Nanobody replacements at the strand and helix surface of SUMO4

The surface this nanobody covered on small ubiquitin-related modifier 4 (SUMO4) consisted of an exposed β-strand edge, a neighboring helix and the loop between them. It mixed hydrophobic side chains with several lysines and a glutamate.

Target sequence: MANEKPTEEVKTENNNHINLKVAGQDGSVVQFKIKRQTPLSKLMKAYCEPRGLSVKQIRFRFGGQPISGTDKPAQLEMEDEDTIDVFQQPTGGVY

Starting nanobody (VHH, 121 residues): DVQLVESGGGLVQPGGSLRLSCAASGFTFSLYSMGWFRQAPGKEREFIGSISPDDDVIFYAVSEKGRFTISRDNSKNTLYLQMNSLRPEDTAVYYCAASSSEYSSDRYRYWGQGTLVTVSS

This is the structural model for those sequences.
């Protein structure tokens, strides 16, 4: 009974950076480092802002599936050097 | 009152490494997105990359091809740029900059005076 009680580490989460590539339809590729528990909305903003784009104008996909801004790399089981694909929507149109 | 001071530039051989620092004062560093830029003689200023206030998102422009690493230490109010596998075309004045908005970092308001990096044998 003198043993340490093994504290079960259920829900232990790694929060290290992983490298993600973001590939555009024009063949461009940029790189991000993002912590595994960070909402992908932060990546989406960081992608769009230097380009003068609204996040609403861009669709992000991983493994062929749409990404929500509330998703996290850990939840989507992203691994180091994975690729996110981006697709442009029409920029704010008339109407 | 806002001050950004770059350091760590100098002469380095091709293939070498260099670490730049940017010391910040006069604002709450941990609330600002930070960026690195460079300007070679006769060229326009080029964006290298940016880092979020809490370092959970770091963005790199394509031209680095993984040779540069941006980091920050909010306890020391310091931004870093680690440059590896340096090439002569990396010769430039390197600037750090701070965005005035943590959620709409669409432009950088505060700039340092730059530190010169020369890559030559």
């Amino acid at each position: 009974m003198a043993n340490e009680k093994p504290t079960e580490e259920v829900k232990t989460e790694n929060n290290n950076h992983i490298n993600l590539k973001v590939a555009g339809q024009d063949g461009s590729v940029v790189q991000f480092k993002i912590k595994r528990q960070t909402p992908l909305s932060k990546l989406m903003k960081a992608y769009c802002e230097p380009r003068g784009l609204s996040v609403k104008q861009i669709r992000f996909r991983f493994g062929g599936q749409p990404i929500s801004g509330t998703d996290k790399p850990a939840q989507l089981e992203m691994e180091d050097e994975d690729t996110i694909d981006v697709f442009q929507q029409p920029t704010g149109g008339v109407y | 009152d806002v001050q950004l001071v770059e350091s760590g530039g100098g002469l380095v051989q091709p293939g070498g490494s260099l670490r730049l620092s940017c010391a910040a004062s006069g604002f709450t560093f941990s609330l600002y997105s930070m960026g690195w830029f460079r300007q070679a003689p006769g060229k326009e200023r080029e964006f290298i990359g940016s880092i979020s206030p809490d370092d959970d998102v770091i963005f790199y422009a394509v031209s680095e091809k993984g040779r540069f690493t941006i980091s920050r230490d909010n306890s020391k109010n310091t931004l870093y740029l680690q440059m590896n596998s340096l090439r002569p075309e990396d010769t430039a004045v390197y600037y750090c900059a701070a965005s005035s908005s943590e959620y709409s970092s669409d432009r950088y308001r505060y700039w340092g005076q730059g530190t010169l990096v020369t890559v030559s044998s």

All structures and changes in binding here came from computation, not measurement. Numbering runs sequentially along each chain, without an antibody scheme.

Initially, the binder's Asp56 and Ile58 in CDR2 and framework Tyr60 paired backbone to backbone with target Lys35, Lys33 and Gln31, respectively. Binder Asp54 and Asp56 formed salt bridges with target Lys42, as binder Asp55 did with target Lys35. The binder's Phe47, Val57 and Phe59 added hydrophobic packing. Each step was compared with the working design, the best so far, and its replacements were carried forward only if it did better.

Step 1. What S100E/E102D/S105T did, basically, was boost predicted binding. The contacts did not explain why. In CDR3, positions 100 and 102 had no stable contact with the target before or after, and Thr105 only grazed target Glu49, as the serine had. Binder Tyr60 even lost its packing against target Lys33. All three replacements entered the working design.

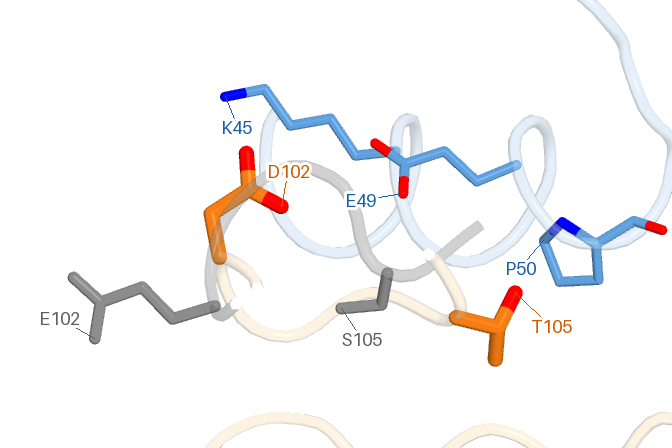
S105T and E102D near target Lys45, Glu49 and Pro50, with old side chains in gray, new ones in orange and target residues in blue. Dashes in these pictures mark polar contacts in a single prediction; the text goes by what most predictions agree on, which may be fewer bonds.

Step 2. Given Y103S/S104L/D106G, the variant was expected to surpass the working design in binding. Removing Tyr103 gave up packing against target Lys42, but Leu104 settled on target Ala46, whose small methyl group suits a nonpolar partner. Binder Thr105 now also packed there and hydrogen-bonded to target Glu49. Position 106 stayed out of contact, and binder Val57 left target Phe32. A closer fit of CDR3 to the helix probably explained the gain, though no replacement was tested alone. This became the working design.

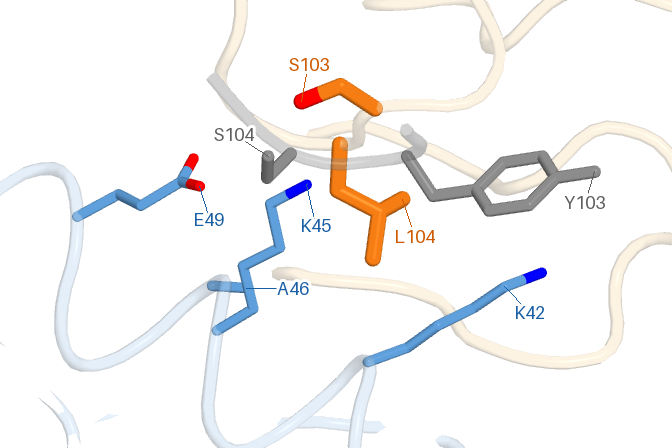
Y103S and S104L beside target Lys42, Lys45, Ala46 and Glu49.

Step 3. For V57Q/L104E/T105V, the model expected binding to fall sharply. No reliable pose emerged, so the new contacts were unknown. Val57 had packed against target Ile34 and Lys42, and Leu104 against target Ala46. Polar replacements may have suited those spots poorly, and valine lacked the hydroxyl that Thr105 could offer target Glu49.

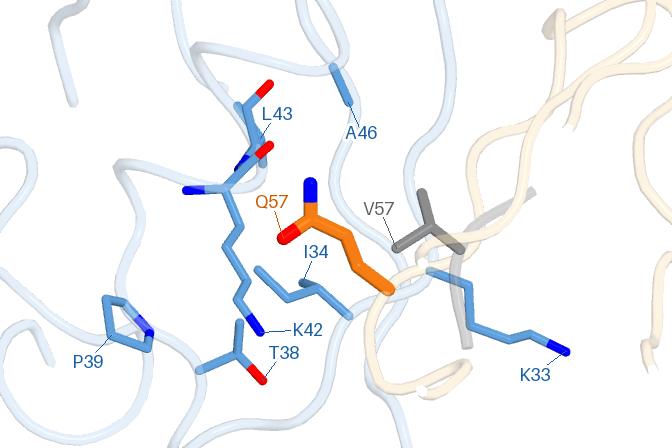
V57Q among target Lys33, Ile34, Lys42 and Leu43.

Step 4. Relative to the working design, D54Y/D55E/T105Y seemed to strongly disfavor complex formation in the model. The variant could not be placed with confidence. Asp54 had only brushed target Lys35, whereas Asp55 had formed a salt bridge with it and Thr105 had fitted against the target helix. A longer acid or a bulky ring could have disturbed those arrangements.

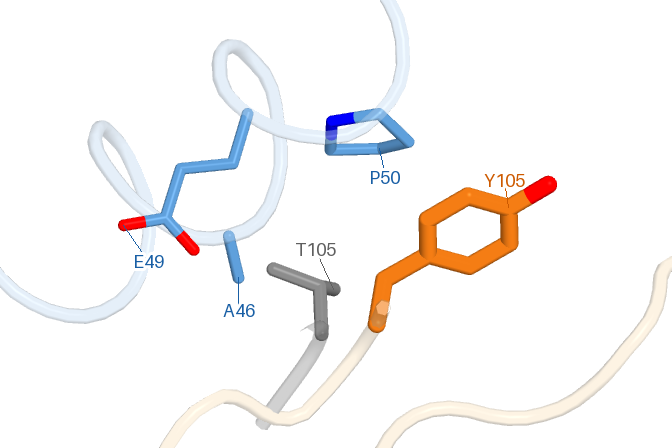
T105Y next to target Ala46, Glu49 and Pro50.

Step 5. The prediction for D55E/V57A/I58V, in summary: a large setback. Glu55 kept the backbone hydrogen bond to target His17 but lost the salt bridge to target Lys35, suggesting that length mattered as well as charge. Ala57 only skimmed target Ile34 and Lys42, where valine had packed. Val58 preserved both backbone pairing and packing with target Lys33, making the other two replacements the likelier causes.

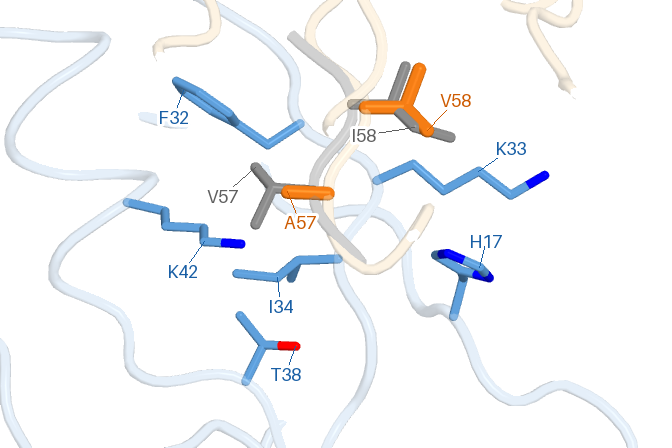
I58V and V57A with target Phe32, Lys33, Ile34 and Lys42.

Step 6. In the presence of I58H/S103G/L104Q, modelled binding appeared diminished. His58 retained isoleucine's contacts with target Lys33, and position 103 remained marginal. Gln104, however, lost leucine's hold on target Ala46, while binder Thr105 lost both that residue and its hydrogen bond to target Glu49. The salt bridge from binder Asp55 also disappeared. New packing elsewhere apparently did not compensate.

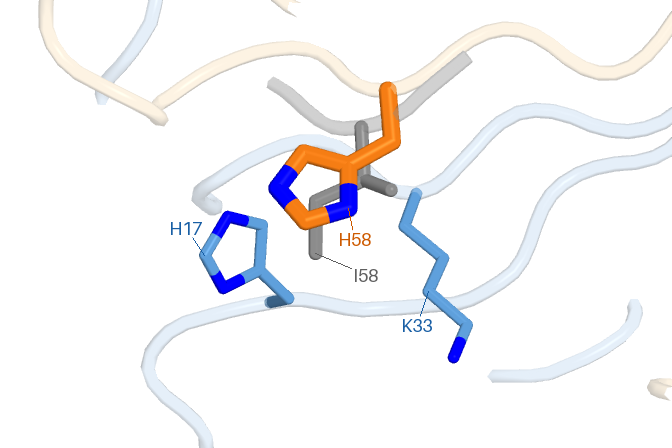
I58H beside target His17 and Lys33.

Step 7. What S52G/D56Y/L104F did was greatly reduce predicted binding. There was no trustworthy pose to inspect. Beyond its backbone pairing, Asp56 had hydrogen-bonded to target Thr38 and formed a salt bridge with target Lys42. A large, neutral tyrosine was unlikely to do both jobs, although the binder's more flexible Gly52 and bulkier Phe104 may have contributed.

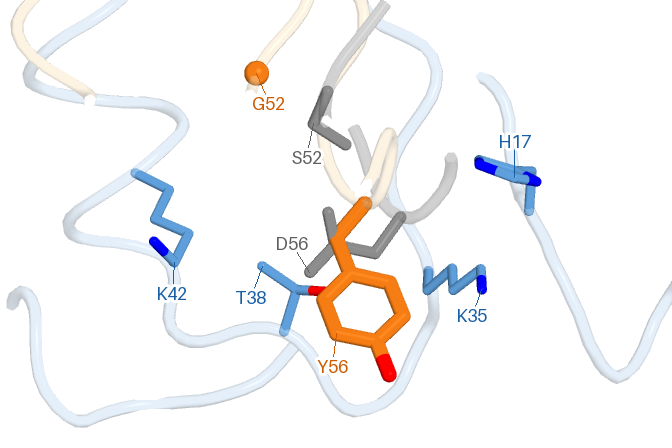
D56Y and S52G near target His17, Lys35, Thr38 and Lys42.

Step 8. Given I58T/S103F/T105D, the variant was expected to fall far short of the working design. Thr58 kept the contacts with target Lys33, and Phe103 found no steady partner. Asp105 put a negative charge beside target Glu49, turning a hydrogen bond into probable repulsion, and threonine's packing on the helix was gone. Binder Asp55 also lost its salt bridge.

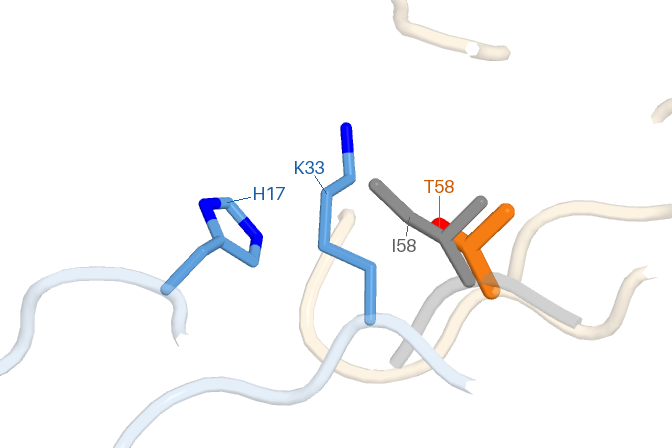
I58T alongside target His17 and Lys33.

Step 9. For S52N/D54G/F59E, the model expected a steep drop in binding. Binder positions 52 and 54 had little contact to lose. Glu59 still lay against target Val30 and Phe32 and gained a salt bridge with target Arg51, but holding a charge on that hydrophobic patch was probably costly. Binder Tyr60 also stopped packing against target Gln31, as did binder Leu104 and Thr105 against target Ala46.

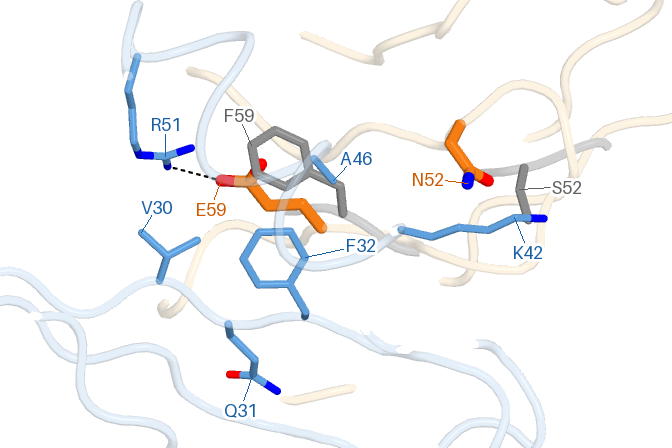
F59E and S52N with target Val30, Phe32, Lys42 and Arg51.

Step 10. Compared with the working design, S52D/D55L/D56K was predicted to disfavor complex formation. Leu55 and Lys56 kept their backbone hydrogen bonds, but the salt bridges to target Lys35 and Lys42 vanished, along with the hydrogen bond to target Thr38. Binder Asp52 formed its own bridge to target Lys42, which may have softened the cost of putting a lysine among lysines.

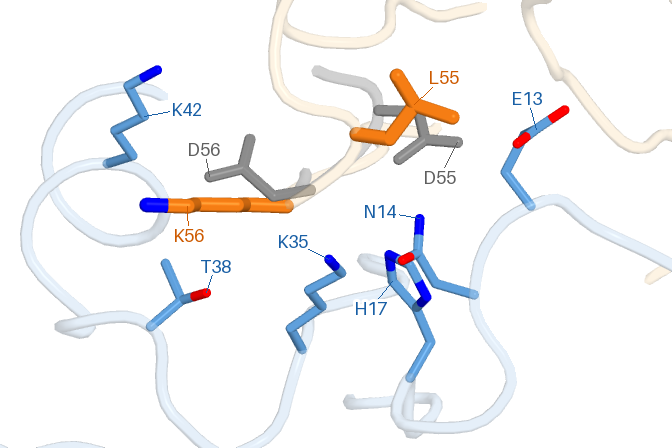
D56K and D55L near target His17, Lys35, Thr38 and Lys42.

Step 11. The computed verdict on D55S/D56G/T105V: a major setback. Ser55 and Gly56 preserved the backbone hydrogen bonds but lost the aspartates' salt bridges and the hold on target Thr38. Val105 packed against the helix without hydrogen-bonding to target Glu49. New contacts, including a salt bridge from binder Asp102 to target Lys42, seemingly could not replace these polar interactions.

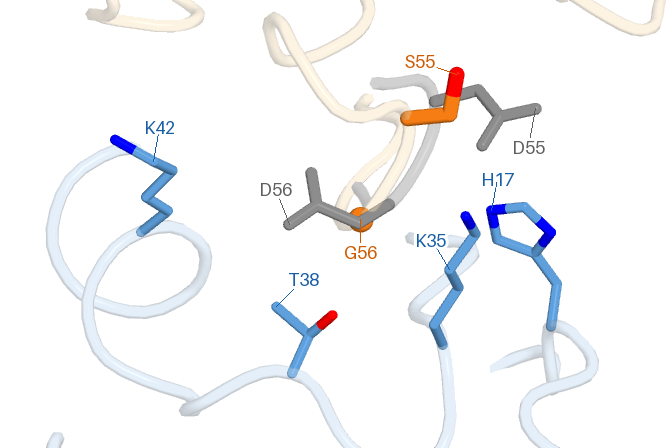
D56G and D55S facing target His17, Lys35, Thr38 and Lys42.

Step 12. With F59W/L104D/T105H present, predicted binding appeared weaker. Trp59 kept the packing against target Val30 and Phe32 and reached target Pro50 too. Asp104 and His105 each made a backbone hydrogen bond with target Glu49, but position 104 no longer packed on target Ala46, nor position 105 on target Pro50. Binder Tyr60 lost packing as well. The loss therefore could not be pinned on tryptophan.

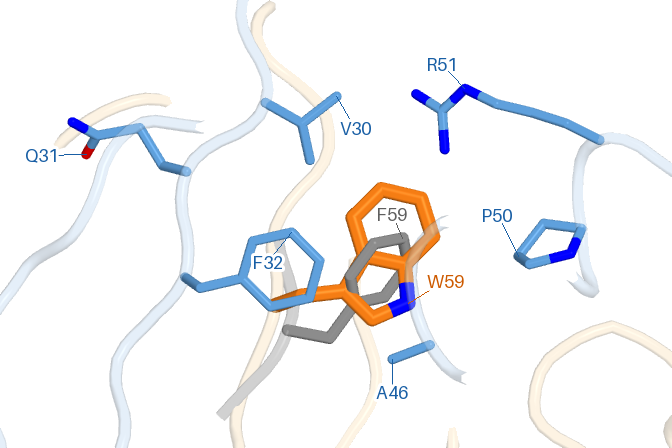
F59W among target Val30, Phe32, Ala46 and Pro50.

Step 13. Basically, D56R/I58Q/F59H cut predicted binding severely. The model found no dependable pose. Arginine reversed the charge that had paired with target Lys42, while glutamine and histidine made the binder's strand-facing segment more polar. Either effect could plausibly have undermined the interface.

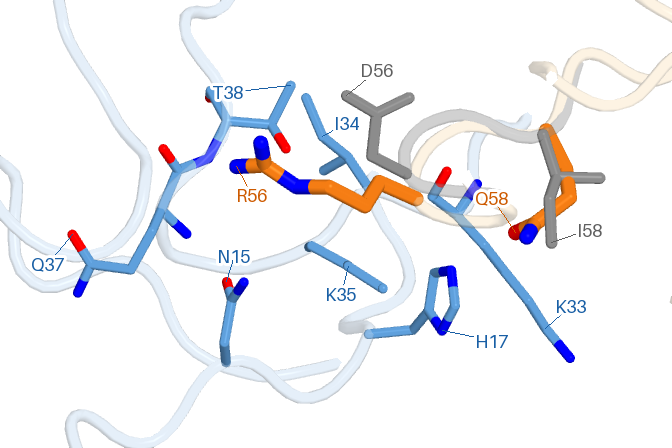
D56R and I58Q, with the variant laid onto the earlier design's pose, near target His17, Lys33, Lys35 and Thr38.

Step 14. With D54Y/V57F/T105N, the variant was expected to bind far less well than the working design. Its placement was uncertain. Val57 had sat between target Ile34 on the strand and Lys42 on the helix, where a phenyl ring may have been too large. Asn105 also lacked threonine's methyl group for packing, and the effect of Tyr54 could not be separated.

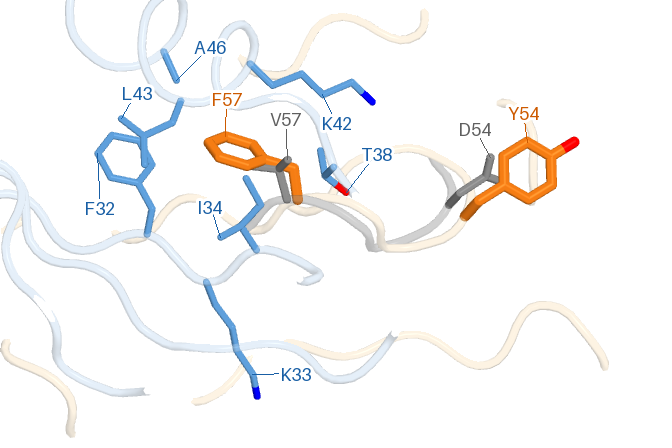
V57F and D54Y with target Phe32, Ile34, Thr38 and Lys42.

Step 15. For D56G/D102E/T105D, the model expected binding to fall a long way. Gly56 retained only the backbone pairing with target Lys35. Asp105 gave up threonine's helix contacts and merely grazed target Gly52, while Glu102 just reached target Lys45. Binder Leu104 also came off target Ala46, so both CDR2 and CDR3 appeared to lose their grip.

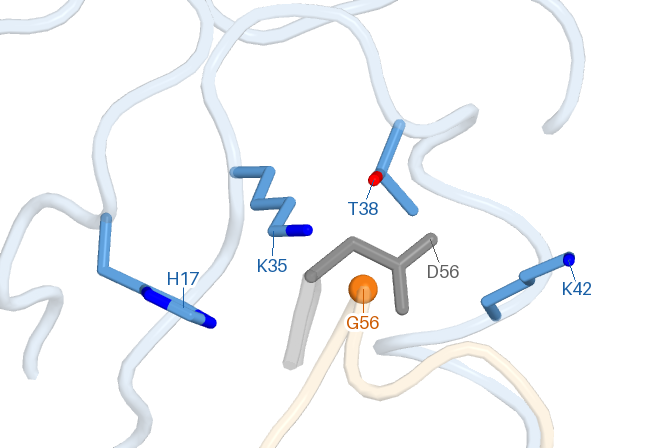
D56G beside target His17, Lys35, Thr38 and Lys42.

Step 16. Relative to the working design, D56T/V57W/I58W seemed much less favorable for modelled complex formation. No convincing pose was obtained. Threonine removed the charge facing target Lys42, and adjacent tryptophans may have crowded the segment that had paired with the target strand.

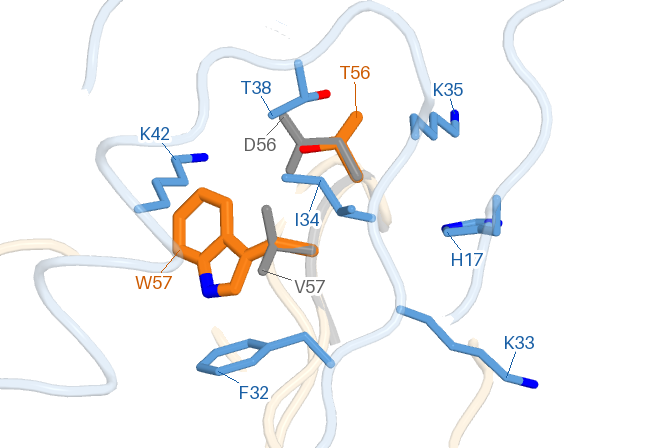
D56T and V57W, with the variant overlaid on the earlier design's pose, near target Phe32, Ile34, Lys35 and Lys42.

Step 17. In short, D54E/D55Y/F59T was a large predicted setback. The pose was too uncertain to read contacts from. Tyr55 could not have supplied a salt bridge to target Lys35, and Thr59 offered much less surface than phenylalanine for covering target Val30 and Phe32. Keeping an acid at binder position 54 was apparently not enough.

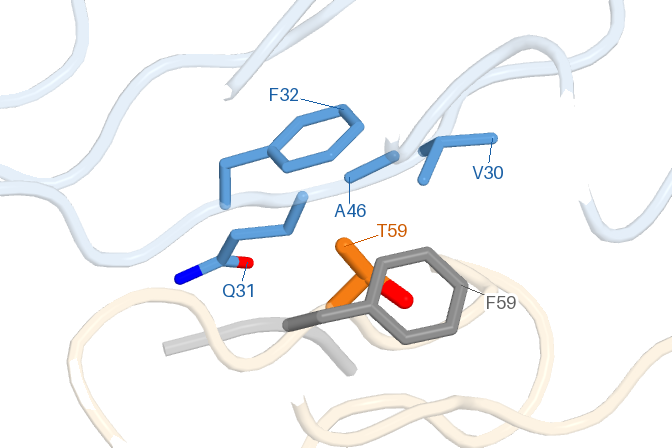
F59T next to target Val30, Gln31, Phe32 and Ala46.

Step 18. In the presence of S52W/D55L/F59M, computed binding appeared greatly diminished. Binder Trp52 packed against target Lys42, Lys45 and Ala46, and Met59 extended its reach to target Ala46, Tyr47 and Pro50. But the pose shifted. Leu55 lost the bonds to target His17 and Lys35, binder Asp56 lost its hydrogen bond to target Thr38, and binder Tyr60 and Leu104 lost packing. The added hydrophobic contact seemed a poor trade.

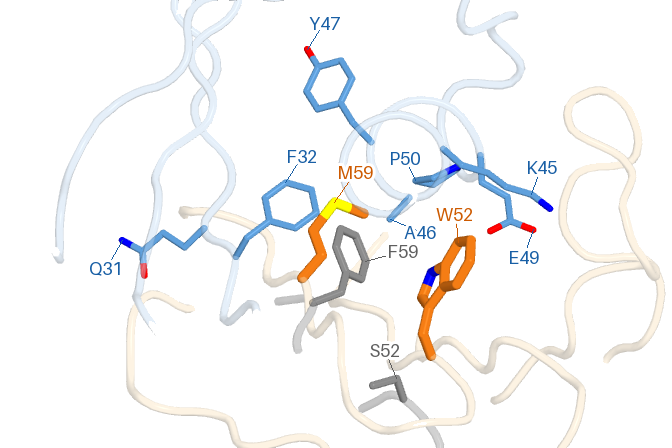
F59M and S52W among target Phe32, Lys45, Ala46, Tyr47 and Pro50.

The best design overall came from step 2 and carried S100E/E102D/Y103S/S104L/S105T/D106G. It was predicted to bind far better than the start, with moderate confidence in its modelled interface.

Final sequence: DVQLVESGGGLVQPGGSLRLSCAASGFTFSLYSMGWFRQAPGKEREFIGSISPDDDVIFYAVSEKGRFTISRDNSKNTLYLQMNSLRPEDTAVYYCAASESDSLTGRYRYWGQGTLVTVSS

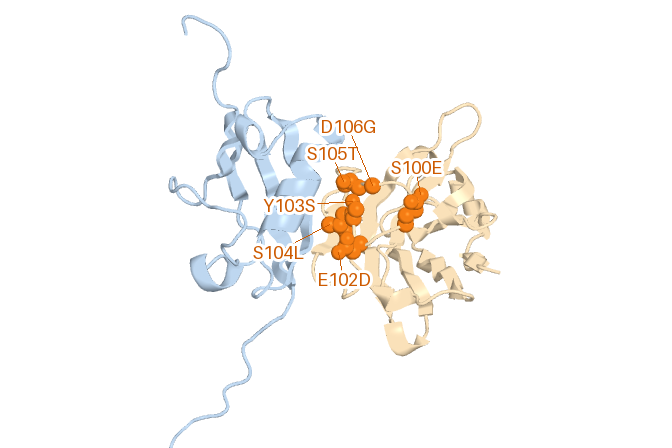
The whole final complex, with the target in pale blue, the binder in pale orange and side chains that differ from the start as orange spheres.

For this target, the predictions favored a binder that paired with the exposed strand through the backbone of positions 56, 58 and 60, with short acids facing the lysines. That meant binder Asp55 for target Lys35, and binder Asp56 for target Thr38 and Lys42. They also favored a compact hydrophobic Val57 between strand and helix, binder Ile58 along target Lys33, and an aromatic Phe59 over target Val30 and Phe32. In CDR3, the preferred pair was nonpolar Leu104 on target Ala46 and Thr105, which could both pack on the helix and hydrogen-bond to target Glu49.

Because replacements always came in groups, these individual preferences remained inferences. The predictions argued against removing or lengthening those CDR2 acids, shrinking or enlarging Val57, putting acids at binder positions 59, 104 or 105, and adding bulk at the expense of well-placed hydrogen bonds and salt bridges.